# Shaping a nanobody against arsenate reductase

The starting design is a nanobody that lies across a largely helical face of an archaeal arsenate reductase (ArsC), using both its framework and its CDR loops. All structures and outcomes here are model predictions, and none has been tested experimentally.

Target: MKLYHNPRCSKSRQTLDLVNNESPEIVLYLKNPLSKQQIKDLITRLKDPISELIRWGDKEAPNKPEHIDSGVIIDILVENPKLMQRPILDNGKVAIICRPPEKSLDLF

Starting nanobody: DVQLQESGGGLVQAGGSLRLSCAASGSTSDLKHQGWWRQAPGKEREFVARIKKSGGTYLADSVKGRFTISIDSAENTLALQMNRLKPEDTAVYYCFAYDGSFYWGQGTQVTVSS

This is the structural model for those sequences.
């Protein structure tokens, strides 16, 4: 089980605290960015709509296109990992965006 | 639909104990998780403890060894036993429950004086 984590994000820290006893692997995706293939694989497991994987409200985000496919998501995240929504909890079969943090409880 | 009501908060000296309760009413048979969060003024909310329907308990590192979470299934009442309280435990304590939807109480104040 992996937690895609940003220590500077309050919801990411709150999710870690909530699930820490499950000993997730902490992925500091800003320090060690995901590869194109890793992003592709993450998208295939995501239970949430794939458009929610991008932080569209960030000042560095491009304008949100009307039609969003995995290729758009991958291109954005390869160029700027900061734009990935967090935290994400991933058990290897299903991945979820934990906003609010309690949504992580779906995987237990 | 589930409704939650906290009780048992109050003022206590450092080193003392309090027991919080959270009474759940409504359609409670499908609850999967129940627990506690807390929030001090001007701070982000902080996870305290949770209990699974299966009985597994999980506590934040800051409260391990001092706090215990339990549930009385006969009365459908969640409890948080807080021992060896410290001033940094001062917060509003909120109970929560989860059955696929989240339910929250109104909060109960815990104040720990030095």

Numbering is sequential along each chain, with no antibody scheme applied. The binder's framework residues W37, E44, R45, F47 and W104 cover target S10, R13, Q14, D17, L18 and E102. In CDR2, R50, K52 and Y58 converge on target E22. H33 in CDR1, R50, and F96 and Y98 in CDR3 surround target L105.

Mutations are always in the binder. Each mutant is compared with the reference, the best design so far.

## The side chains around target L105

What happens when Y58W and F96S are made together? In CDR2, Y58 packs against target N21 and hydrogen-bonds to E22, while F96 rests on target L105.

Result: The pair is predicted to be strongly deleterious, and no reliable binding pose emerges. Tryptophan may be too bulky or serine too small, but the two effects cannot be separated.

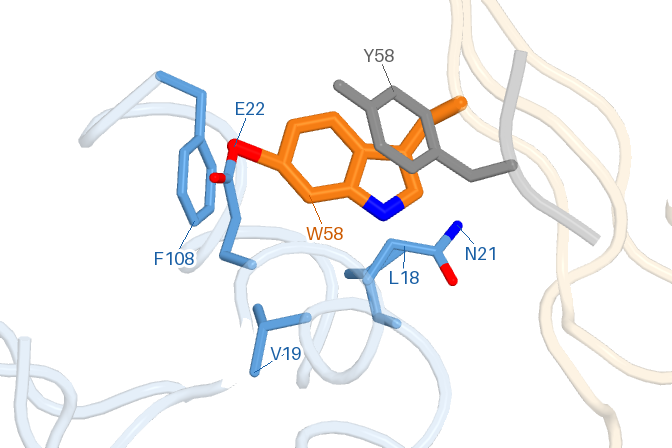
Y58W near target L18, N21 and E22, with the old side chain gray, the new one orange and target residues blue. Only one of the repeated predictions is pictured each time, with dashes for its possible hydrogen bonds; the description keeps to bonds found in a majority of the models.

How does H33L fare? The histidine in CDR1 lies against target L105.

Result: Leucine is expected to hurt badly, leaving the complex without a dependable pose. A hydrophobic partner for L105 seems not to be enough.

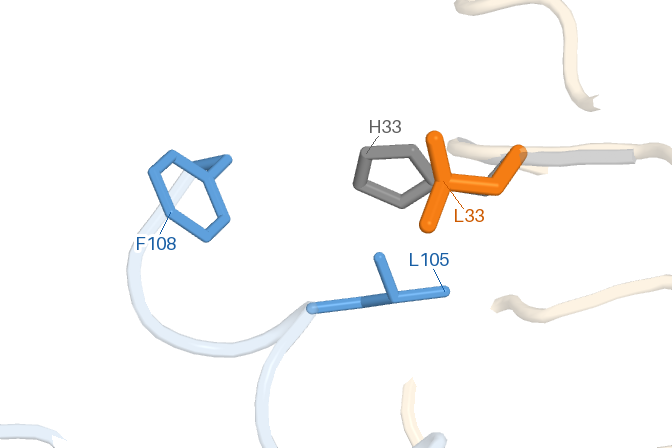
H33L, overlaid on the reference pose, with target L105 and F108.

What about H33M, which offers target L105 a flexible chain in place of the ring?

Result: This too is predicted to be strongly deleterious, and the nanobody's placement is again uncertain. Histidine's flat shape or polar nitrogens may be what is missing.

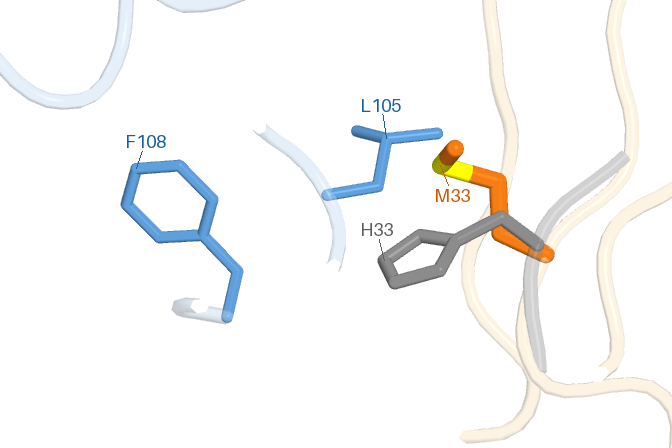
H33M, overlaid on the reference pose, beside target L105 and F108.

What does R50M do? R50 packs on target L18 and L105, hydrogen-bonds to the L18 backbone and forms a salt bridge with E22.

Result: The mutation is expected to hurt. M50 packs on target L105 and F108, and binder W37 and Y58 gain packing, but W37 loses its hydrogen bond to target E102. The extra packing apparently cannot replace arginine's polar bonds.

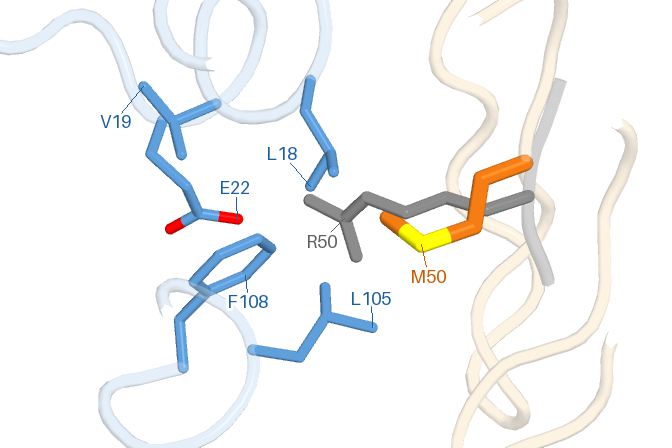
R50M with target L18, E22, L105 and F108.

## CDR3 and the neighbouring R50

Does the added hydroxyl of F102Y matter? Binder F102, in CDR3, lies against target E102 and K103.

Result: The change is predicted to be neutral, so the reference stays. Y102 meets target P100 instead, and binder F96 leaves target L105. The position may tolerate different arrangements.

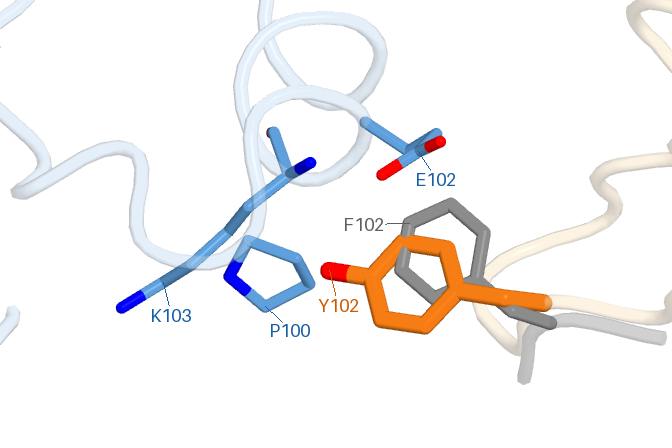
F102Y near target P100, E102 and K103.

How do R50I and F96I behave together? Both original residues touch target L105, and R50 also bonds to L18 and E22.

Result: The double mutant is predicted to be deleterious. I50 only grazes target L18 and L105, and I96 makes no lasting contact. Binder F102 picks up L105, but E44 loses target S10 and R13, and W37 loses Q14. The isoleucines may lack reach, though neither can be blamed alone.

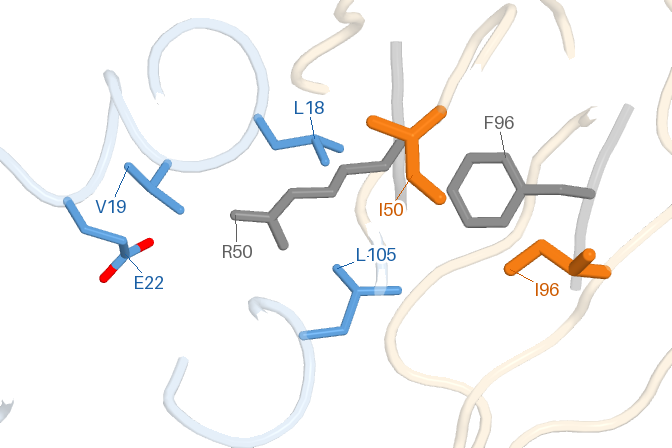
R50I and F96I with target L18, E22 and L105.

What follows from Y98L? This CDR3 tyrosine packs on target L105 and D106 and hydrogen-bonds to D106.

Result: Leucine is predicted to be beneficial, and this mutant becomes the reference. L98 packs on target E102 and L105. Binder R50 gains a hydrogen bond to target N21 and F102 reaches P100, while R50 and Y58 lose their bonds to E22. The gain may come from this wider resettling of the interface.

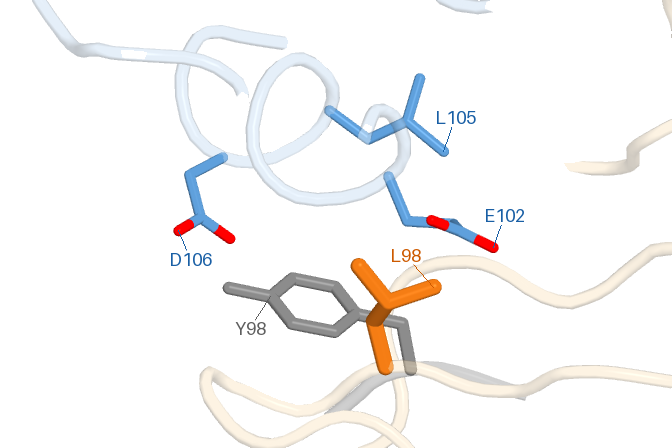
Y98L beside target E102, L105 and D106.

How does R50V fare in this background? R50 now hydrogen-bonds to target N21 and the L18 backbone, and packs on L105.

Result: Valine is expected to hurt severely, with no trustworthy pose found. It is short and has no side-chain hydrogen-bond donor, so it probably cannot link these parts of the target.

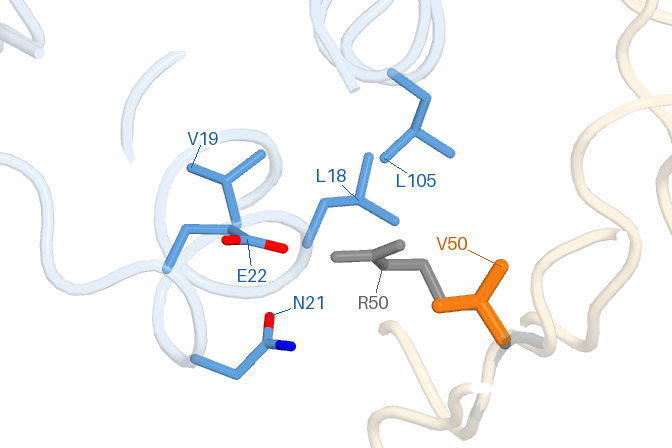
R50V, overlaid on the reference pose, with target L18, N21 and L105.

What does L98F change? L98 sits against target E102 and L105.

Result: The mutation is predicted to be deleterious. F98 packs on target L105 and D106, the R50 salt bridge to target E22 returns, and binder F102 leaves target P100. The ring seems to restore the earlier arrangement without tyrosine's hydrogen bond to D106.

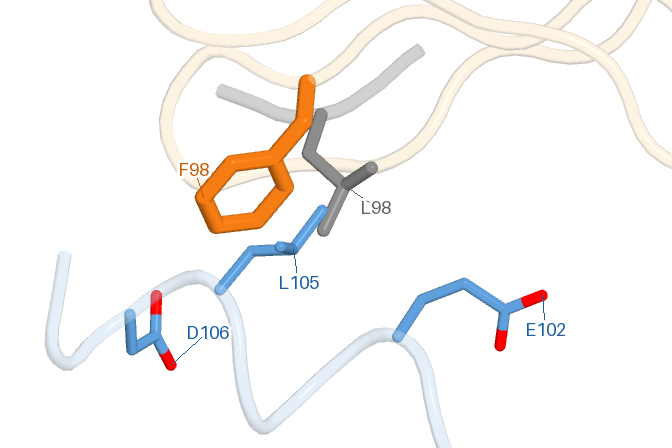
L98F near target E102, L105 and D106.

## CDR2 and CDR1

What is the effect of Y58H? In the reference, Y58 only packs against target N21.

Result: Histidine is expected to help, and it joins L98 in the new reference. H58 hydrogen-bonds to target N20 and the D17 backbone and packs on L18 and N21, while binder W37 gains target P101. A smaller ring with two nitrogens probably suits this polar stretch of helix better.

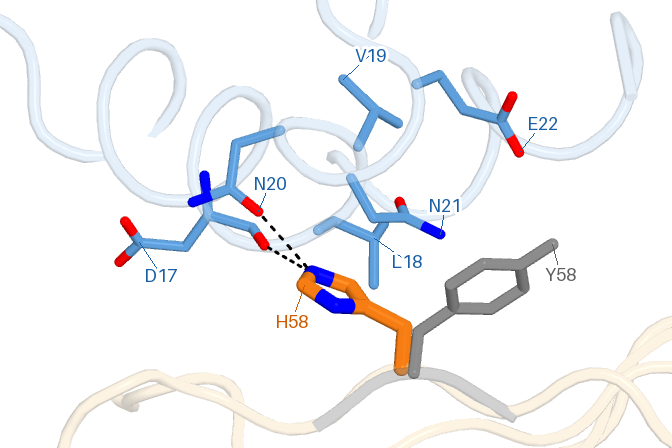
Y58H with target D17, L18, N20 and N21.

What happens with H33Y and L98Y combined? H33 now hydrogen-bonds to the backbone of target L105 and packs on L105 and F108. L98 touches target E102 and L105.

Result: Together they are predicted to be strongly deleterious, and no convincing pose is obtained. Two tyrosines might crowd L105, but this mutant cannot apportion the damage.

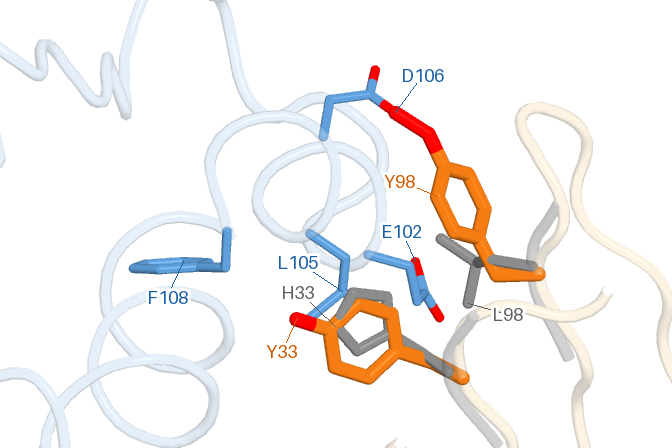
H33Y and L98Y with target E102, L105, D106 and F108.

And H33Y alone, replacing the histidine that meets target L105 and F108?

Result: It is expected to hurt, though less than the pair. Y33 still packs on L105 but loses the backbone bond and F108. Binder K52 also loses its salt bridge to target E22, and L98 leaves target E102. The larger ring probably cannot place a donor where histidine does.

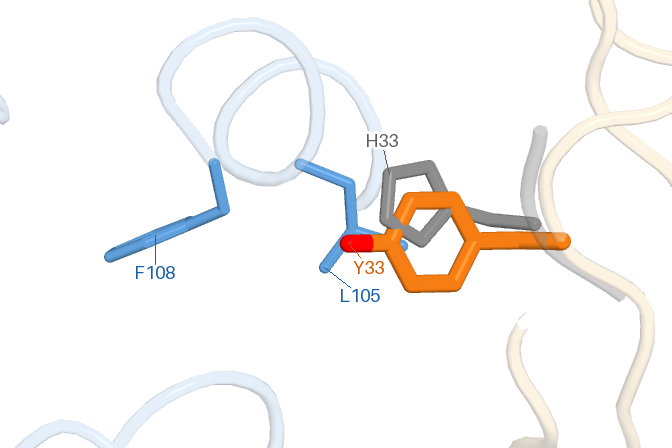
H33Y beside target L105 and F108.

How does R50F compare? R50 packs on target L18 and L105 and hydrogen-bonds to N21 and the L18 backbone.

Result: Phenylalanine is predicted to be strongly deleterious. F50 packs on target L18, L105 and F108, and binder H58 takes up bonds to N21 and the L18 backbone. However, binder H33 loses target F108, and W37 loses Q14 and P101. Like the other nonpolar replacements, it cannot supply arginine's hydrogen bonds, and its ring may also displace neighbours.

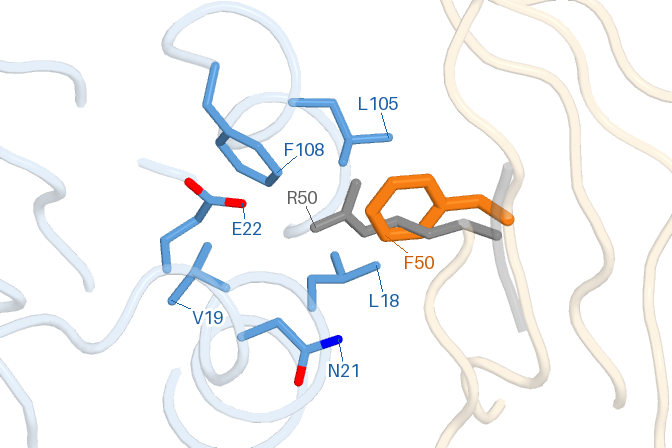
R50F with target L18, N21, L105 and F108.

## The loops facing target P100 to F108

What does F102T do? Binder F102 covers target P100, E102 and K103.

Result: Threonine is predicted to be neutral, and the reference is unchanged. T102 touches only target E102, which suggests that the ring's other contacts contribute little.

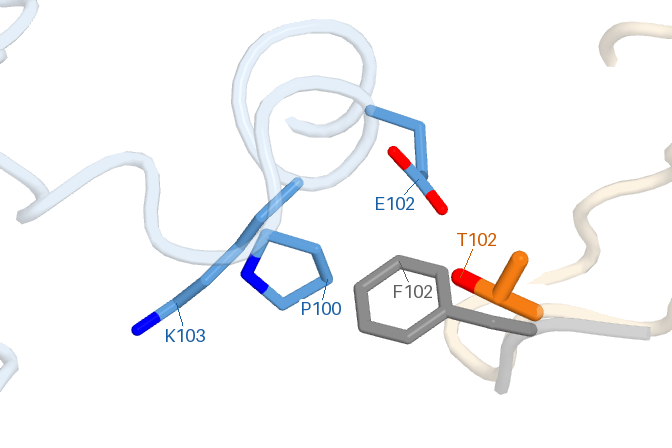
F102T near target P100, E102 and K103.

What about H33V? H33 packs on target L105 and F108 and bonds to the L105 backbone.

Result: A large loss follows: valine is predicted to be deleterious enough that no pose is credible. Like leucine and methionine, it offers neither a ring nor a side-chain donor, which may explain the effect.

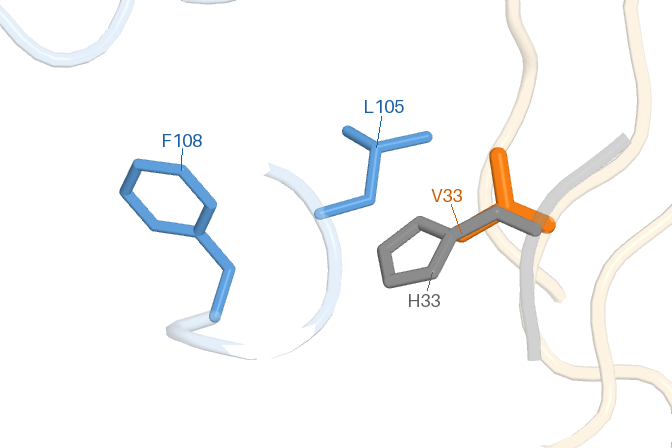
H33V, overlaid on the reference pose, with target L105 and F108.

How does the polar H33Q fare at those same contacts with target L105 and F108?

Result: Glutamine is expected to hurt badly as well. Q33 keeps only the packing on L105. Binder W37 loses packing on target P101 and E102, and L98 loses E102. Polarity alone seems insufficient without histidine's geometry.

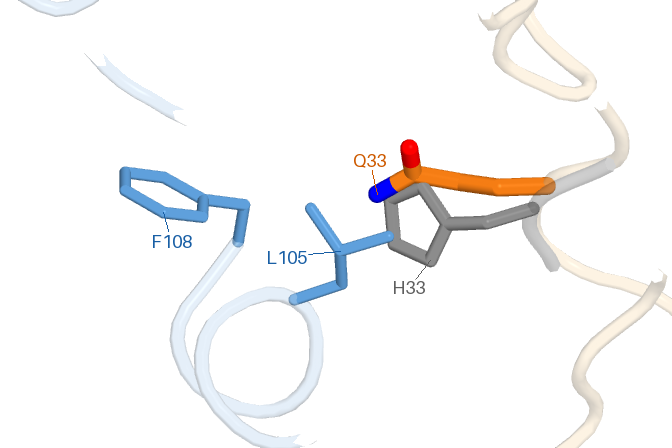
Close-up of H33Q with target L105 and F108.

What happens when L98Y accompanies F102T? L98 packs on target E102 and L105, and binder F102 on target P100, E102 and K103.

Result: The pair is predicted to be beneficial and becomes the reference. Y98 spans target E102, K103, L105 and D106 and hydrogen-bonds to D106. T102 touches target E102, while binder W37 loses packing on P101 and E102. F102T alone is neutral and leucine earlier outperforms tyrosine, so context seems to matter. Threonine may leave the tyrosine room to reach K103, but L98Y is not tested alone alongside H58.

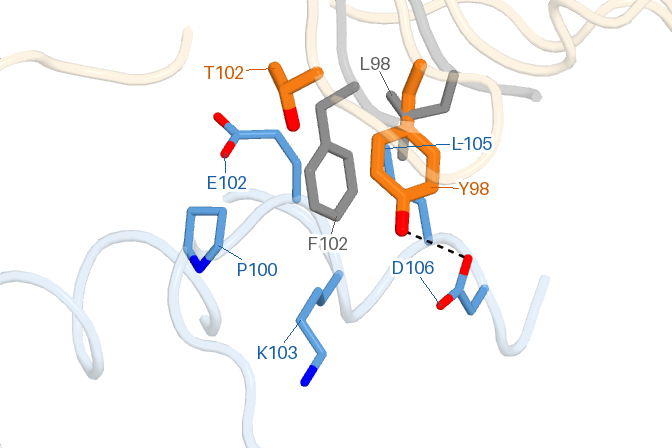
L98Y and F102T with target P100, E102, K103, L105 and D106.

## The whole interface

This last mutant is the best overall. It differs from the start by Y58H and F102T, with position 98 back to tyrosine. It is predicted to be far better than the starting design, and its modelled interface is confident.

Final nanobody: DVQLQESGGGLVQAGGSLRLSCAASGSTSDLKHQGWWRQAPGKEREFVARIKKSGGTHLADSVKGRFTISIDSAENTLALQMNRLKPEDTAVYYCFAYDGSTYWGQGTQVTVSS

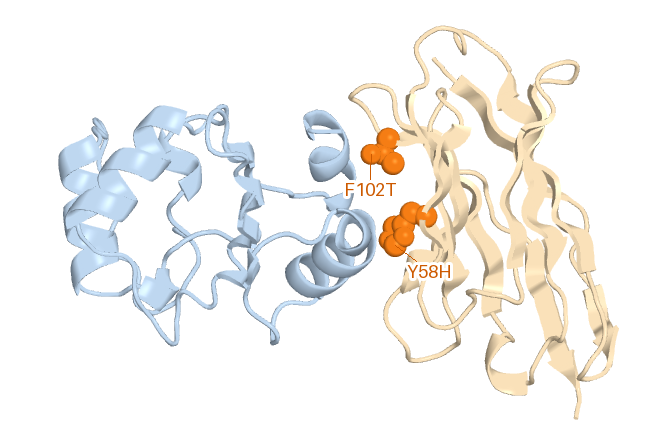
The final complex, with the target pale blue, the binder pale orange and the side chains that differ from the start as orange spheres.

## What the target wants from a binder

The predictions favor a binder that surrounds target L105 while hydrogen-bonding to exposed backbone groups. Histidine at binder position 33 bonds to the L105 backbone and packs on F108, and every replacement tried fares worse. Arginine at 50 links L105 to N21 and the L18 backbone. Its salt bridge to target E22 appears dispensable. Histidine at 58 suits the polar patch at target D17, N20 and N21.

In CDR3, the favored combination is tyrosine at 98, bonded to target D106, with a small threonine at 102. With phenylalanine at 102, leucine is preferred at 98 in the Y58 background. F96 packs on target E102 and L105, but it is only changed in double mutants, so its own importance is uncertain.

The framework is never mutated, yet it supplies much of the modelled interface: aromatic W37, F47 and W104 provide packing, and E44 and R45 form salt bridges with target R13 and E102. Above all, the predictions argue against replacing H33 or trading R50 for a nonpolar side chain, even one that adds packing.